User: What is the target, and where does the binder sit?

Model: The target is uL30, a protein of the bacterial large ribosomal subunit. The site spans a helix face, neighbouring strands and nearby loops. The binding changes discussed here, like the structures, are computational predictions rather than observations.

User: The target sequence is MAEAKTNQLKITQVRSTIGARWRQRESLRTLGLRKIRQSVIRDDTPQTRGLIATVHHLVQVEDA

The starting nanobody is EVQLVESGGGLVQPGGSLRLSCAASGFTFSSNSIAWFRQAPGKEREGVSGITISSGTTYYADSVKGRFTISSDNAKNTVYLQMNSLRPEDTAVYYCARFIPTPDGILYPNLVTYWGKGTLVTVSS

Predicted structure:
Amino acid sequence: MAEAKTNQLKITQVRSTIGARWRQRESLRTLGLRKIRQSVIRDDTPQTRGLIATVHHLVQVEDA
Amino acid sequence: EVQLVESGGGLVQPGGSLRLSCAASGFTFSSNSIAWFRQAPGKEREGVSGITISSGTTYYADSVKGRFTISSDNAKNTVYLQMNSLRPEDTAVYYCARFIPTPDGILYPNLVTYWGKGTLVTVSS
């Protein structure tokens, strides 16, 4: 029951989607990221981690 | 509160060995990945070694393969970096970090979610 309070991530798009593959563009869309310098807050789940890994070159991550 | 506390840094002669420790708390250790990054004066932080706790999968930068070994003691929520055959080029502040691994096995600083405060390793005569 007691979980750490660091279970959310702030994800920031730091590069454009120019040249990005369909899977990478789809992963950004699923994260809710549409443009450079946009940030979103997402739960730290295996699904979110997988999306981040797919677009690792386009984003920066930190604890929210 | 997430904490990563490094220890074991110090001064050592070339060819010597050190063992760094990273004690983790404030998150579920077994579901995370922990890495060591280092930063030499005037250089950017670079990935050294990492481990995904659940699978035991390990990662190493080419520059340290065969000399450094990463391991974990899951009962103690602690990650270790055994550094052997140390060279002056290994001199840096070593940071423990929680990170999100990628399939390519490369340690990306932009995927670090939490940085420890670092421990200094000096390799010098």

With each chain numbered sequentially, how do they meet?

Model: Mostly through the binder's CDR3. Its I100, T102, Y108 and L111 lie against the target helix, which carries R49, I52, A53 and H56. Binder N110 and T113 hydrogen-bond along the target strand running from V59 to D63. Each step is compared with the best design so far.

User: What does G26→Y/I100→F do?

Model: It gives a poorer predicted binder. Binder G26, in CDR1, has no lasting contact, while I100 rests against target R49 and I52. The variant cannot be placed reliably, so its contacts are unknown.

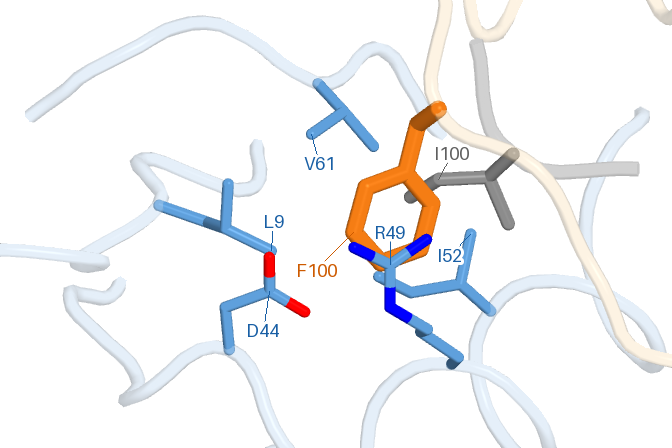
I100→F near target R49 and I52, with the old side chain gray, the new one orange and target residues blue. Only one of the repeated predictions is pictured each time, with dashes for its possible hydrogen bonds; a bond that most other predictions lack is treated as absent in the text.

User: And N32→S/I100→F?

Model: This is also a predicted loss, with no dependable pose. Binder N32 only grazes target R49. Both losses share I100→F, suggesting that a rigid ring fits poorly where isoleucine sits, though neither isolates it.

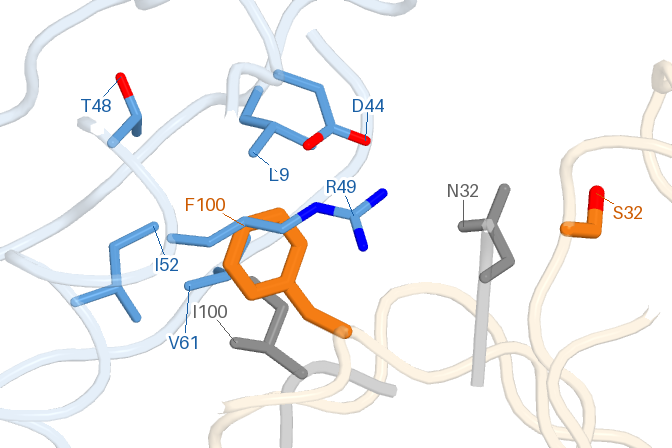
N32→S/I100→F with target T48, R49 and I52.

User: What about R98→P/T113→Y?

Model: It is inferior by the score, and its placement is uncertain. Binder R98 forms a salt bridge with target D63, while T113 touches L9 and pairs with the D63 backbone. Proline removes the charge, and tyrosine may crowd the pairing.

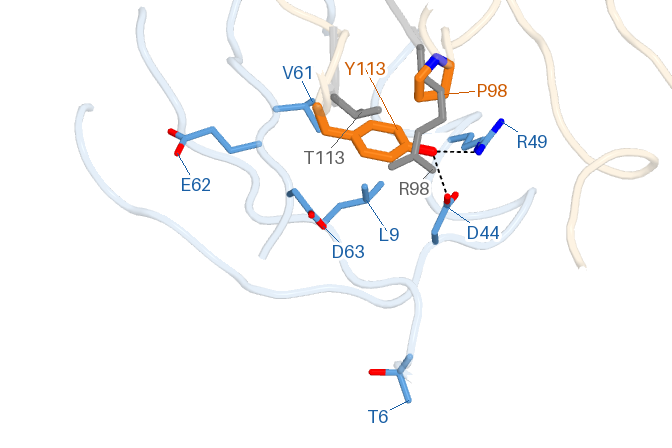
R98→P/T113→Y with target L9, D44 and D63.

User: How does Y108→S/N110→P fare?

Model: It is predicted to diminish binding sharply, leaving no trustworthy pose. Binder Y108 leans on target H56, and N110 hydrogen-bonds to the backbone of H56, V59 and V61. Proline lacks both asparagine's side-chain amide and a backbone NH, so it probably cannot sustain that network.

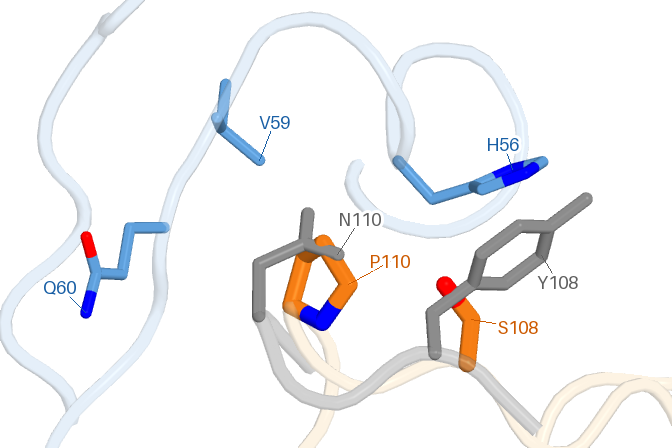
Y108→S/N110→P with target H56, V59 and Q60.

User: Next is F27→Y/R98→L.

Model: That makes a poorer predicted binder. Binder residue 27 goes from no stable contact to brushing target N7, while L98 loses the D63 salt bridge and gains nothing. The missing charge pair is the likelier cause.

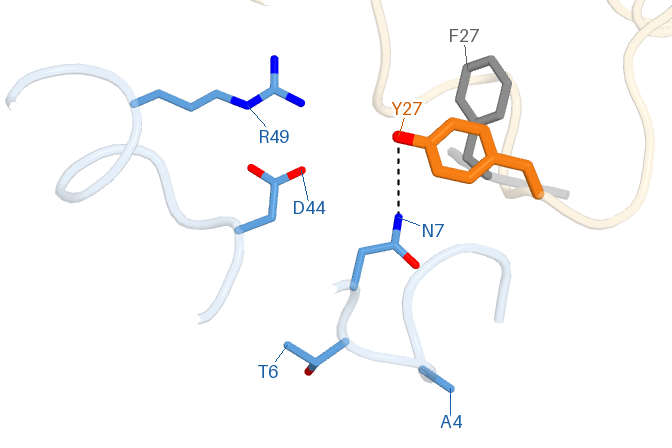
F27→Y with target A4, T6 and N7.

User: What happens with I100→V/L111→A?

Model: There is a large predicted loss, and the pose is unresolved. Binder I100 covers target R49 and I52, and L111 meets H56. Shortening both presumably leaves less hydrophobic surface against the helix.

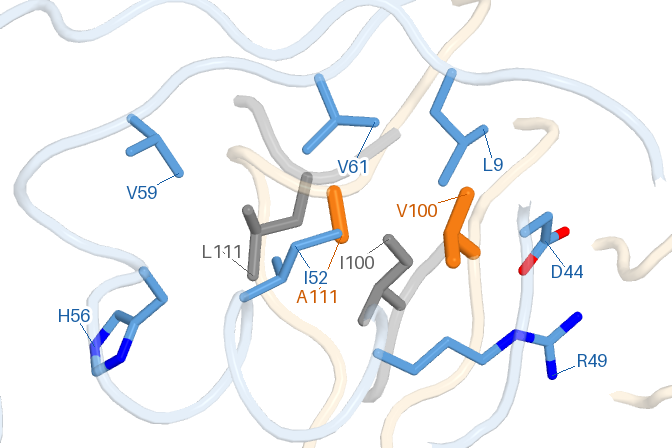
I100→V/L111→A with target R49, I52 and H56.

User: And Y108→H/L111→N?

Model: It is far inferior by the score, with no reliable placement. Both original side chains press against target H56, and smaller, more polar replacements may cover its ring less well.

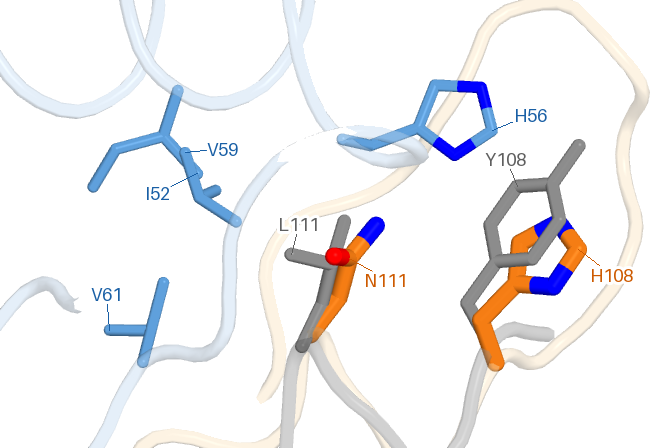
Y108→H/L111→N with target I52 and H56.

User: What about P101→L/Y108→K?

Model: The variant is a much poorer predicted binder and finds no convincing pose. Binder P101 scarcely reaches target A53, but its ring may brace CDR3. Lysine also gives up the flat surface that Y108 lays against target H56.

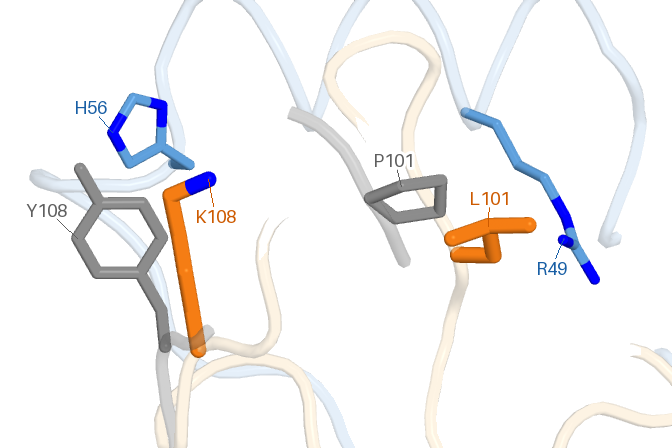
P101→L/Y108→K with target R49 and H56.

User: How about Y108→T/L111→Q?

Model: This is predicted to diminish binding greatly, again without a settled pose. Both positions border target H56. Threonine has little reach, and glutamine puts a polar amide where leucine offers hydrocarbon; either could matter.

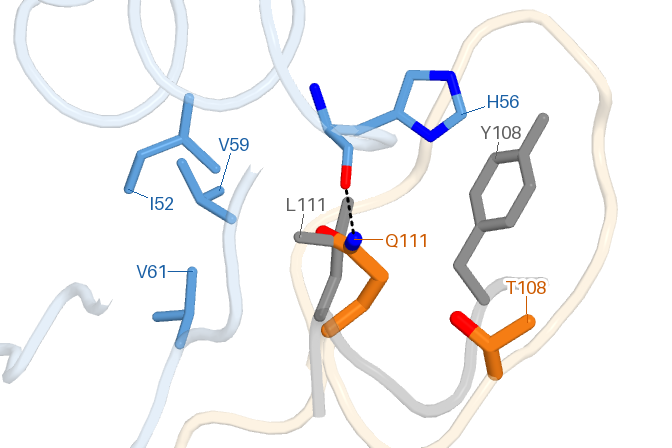
Y108→T/L111→Q with target I52, H56 and V59.

User: What does G26→W/L111→Y do?

Model: It brings a large predicted loss, and the new contacts are unknown. Tyrosine may be too bulky for leucine's place beside target H56. Binder G26 has no regular contact, but replacing glycine could strain CDR1.

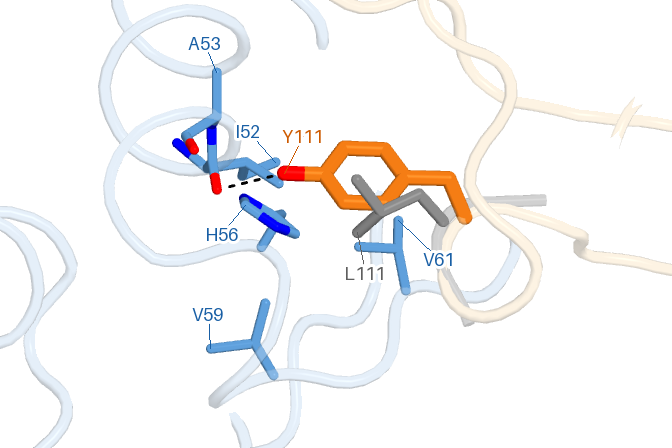
L111→Y with target I52, A53 and H56.

User: And N110→Y/L111→S?

Model: The result is a far poorer predicted binder with no credible pose. Tyrosine cannot reproduce asparagine's compact hydrogen bonding to the backbone of target H56 and V59, and serine offers H56 little to rest against.

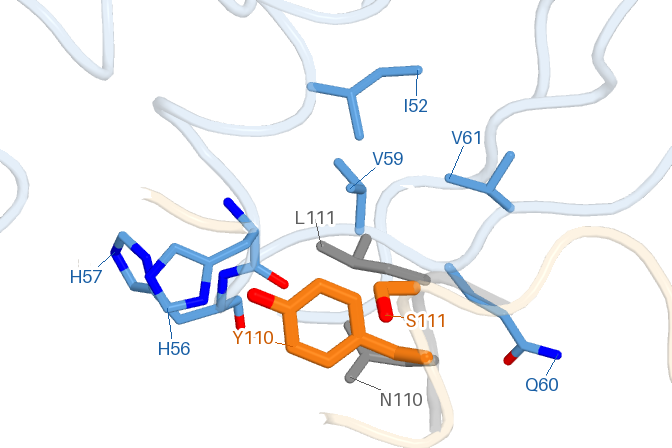
N110→Y/L111→S laid onto the earlier design's pose, with target H56, V59 and Q60.

User: What about F27→V/Y108→R?

Model: It is a better predicted binder and becomes the best design so far. Binder R108 keeps tyrosine's packing on target H56 and adds a hydrogen bond to it, as suits a flat group rich in hydrogen-bond donors. V27 just brushes target N7. Binder R98 also gains a salt bridge with target D44, though it nears the like-charged R49. The two mutations' shares cannot be separated.

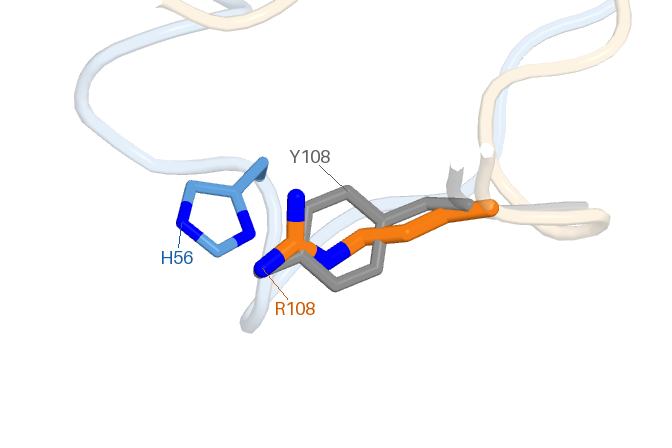
Y108→R with target H56.

User: On that background, what does N32→S/T113→S do?

Model: It is predicted to boost binding, so both mutations carry forward. Binder residue 32 has no persistent contact before or after. S113 keeps threonine's hydrogen bonds to target D63 but loses its packing on L9 and V61. Binder S31 loses its backbone hydrogen bond to target R49, while R98 no longer sits close to that arginine. Reduced repulsion may help, but the contacts do not clearly explain the gain.

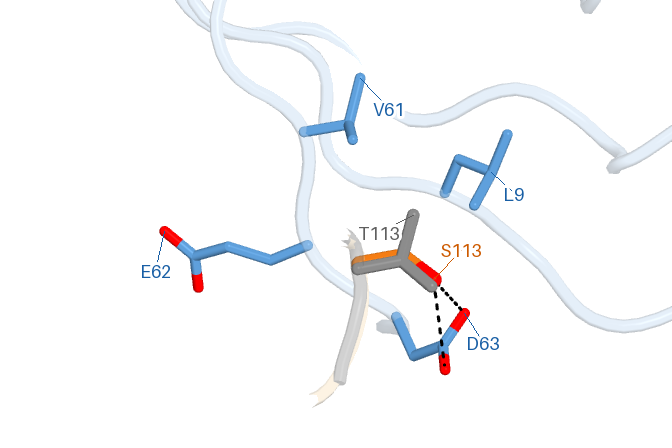
T113→S with target L9, V61, E62 and D63.

User: Next is S31→Q/L111→S.

Model: That is far inferior by the score and cannot be positioned with confidence. Binder S31 only skims target R49, whereas L111 lies against H56. Every variant replacing this leucine has lost heavily, which suggests that both its shape and hydrophobicity matter.

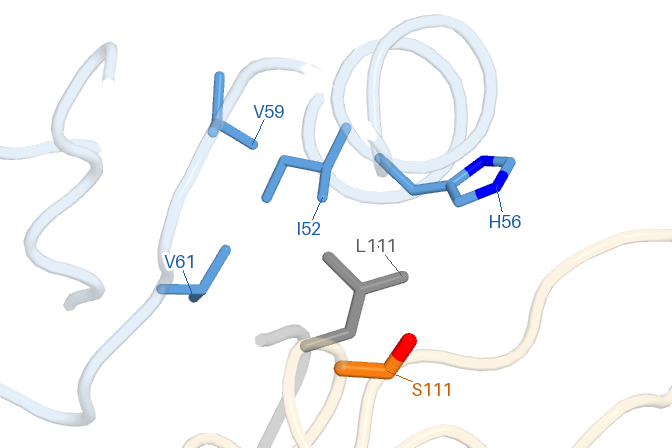
L111→S with target I52, H56 and V61.

User: How does V27→M/T102→S fare?

Model: It gives a large predicted loss and an uncertain pose. Binder V27 hardly meets target N7, while T102 sits against A53 and H56. Threonine's methyl group may matter there, though methionine could also disturb CDR1.

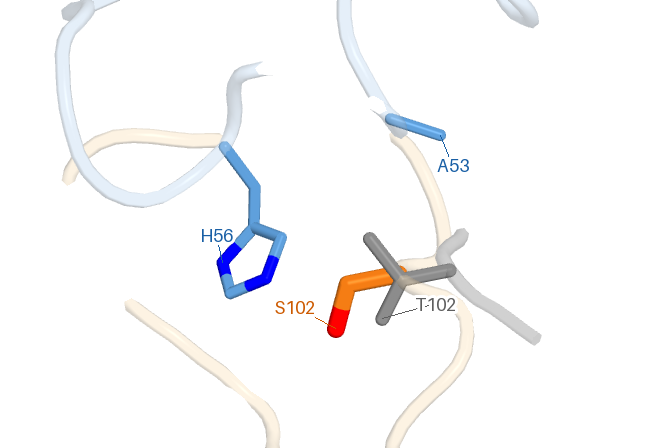
T102→S with target A53 and H56.

User: And S31→H/P101→F?

Model: This is a much poorer predicted binder. Binder F101 reaches target R49, I52 and A53, far more than proline does, while H31 loses serine's faint touch on R49. Binder I100 gains contacts with target R49 and V61 but leaves I52, R98 loses its D44 salt bridge, and framework V2 leaves target D63. The new packing seems to come at the expense of existing contacts.

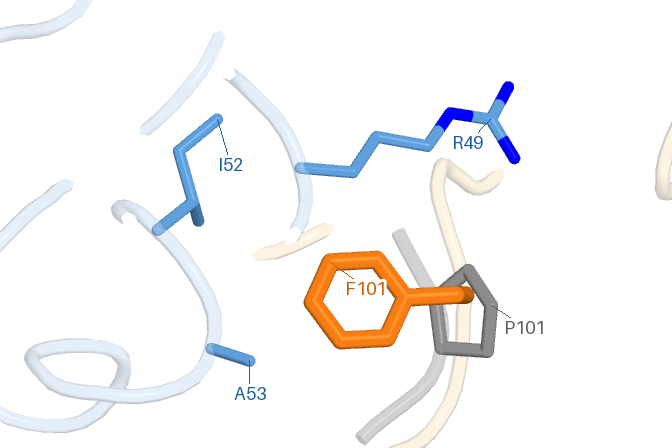
P101→F with target R49, I52 and A53.

User: What about T102→D/R108→M?

Model: It is predicted to diminish binding steeply, with no reliable pose. Methionine cannot donate arginine's hydrogen bond to target H56. Aspartate puts a charge where threonine packs against target A53 and H56, probably a costly place to shed water.

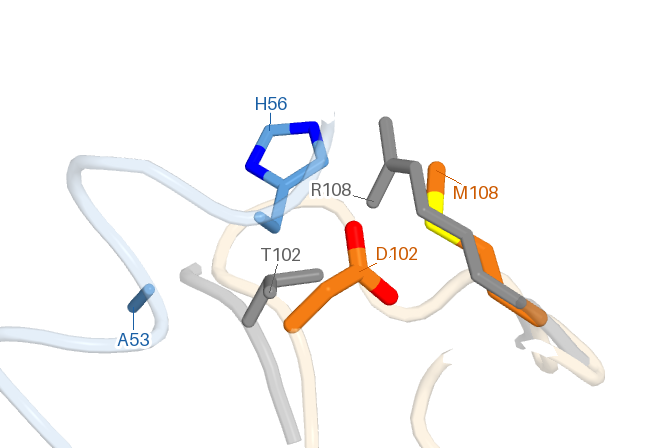
T102→D/R108→M with target A53 and H56.

User: What does T28→F/S31→N do?

Model: It is superior by the score and is kept. The old CDR1 residues only graze target N7 and R49. Now F28 lies along target K5, T6 and N7, with a backbone hydrogen bond to N7. N31 hydrogen-bonds to the N7 side chain and the backbones of N7 and D44, and its own backbone bonds to R49. Binder S32 and R98 also reach target N7, and L111 meets I52. Together, the ring and amide appear to anchor CDR1 on the target's loops.

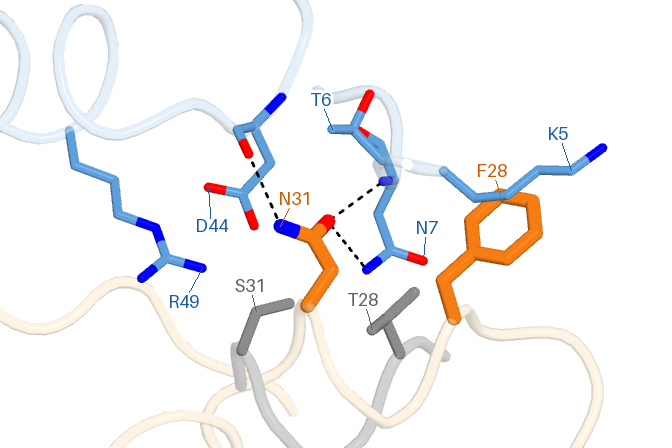
T28→F/S31→N with target K5, T6, N7, D44 and R49.

User: Which design is best overall?

Model: The one carrying F27→V/T28→F/S31→N/N32→S/Y108→R/T113→S. It is a far better predicted binder than the start, with a confidently modelled interface.

Its sequence is EVQLVESGGGLVQPGGSLRLSCAASGVFFSNSSIAWFRQAPGKEREGVSGITISSGTTYYADSVKGRFTISSDNAKNTVYLQMNSLRPEDTAVYYCARFIPTPDGILRPNLVSYWGKGTLVTVSS

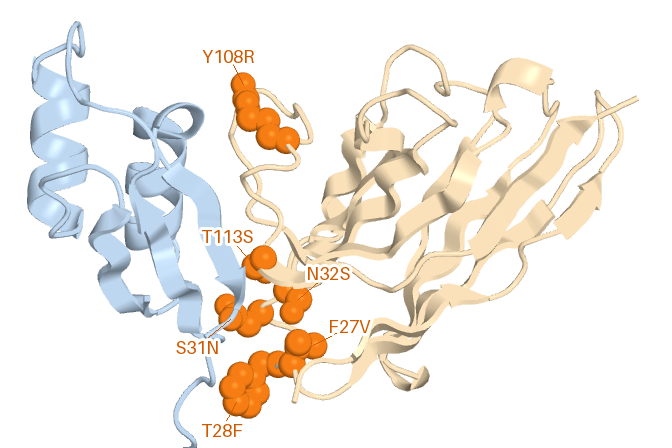
The whole final complex, with the target pale blue, the binder pale orange and side chains that differ from the start as orange spheres.

User: What does this target want from a binder?

Model: Since mutations come in pairs, individual preferences are inferences. Against the target helix, the predictions favor binder I100 and L111 as medium-sized hydrophobic side chains, P101 and T102 as compact neighbours, and R108 to pack on and hydrogen-bond with target H56.

Along the target strand, they favor binder N110 for backbone hydrogen bonds, a small hydroxyl residue at 113, and positively charged R98 between target D44 and D63. At the target's N-terminal loop, they favor an aromatic ring at binder 28 and a short amide at 31.

They disfavor replacing binder L111, putting aromatic rings at 100, 101 or 110, shrinking or charging T102, removing the charge at 98, and introducing proline at 98 or 110.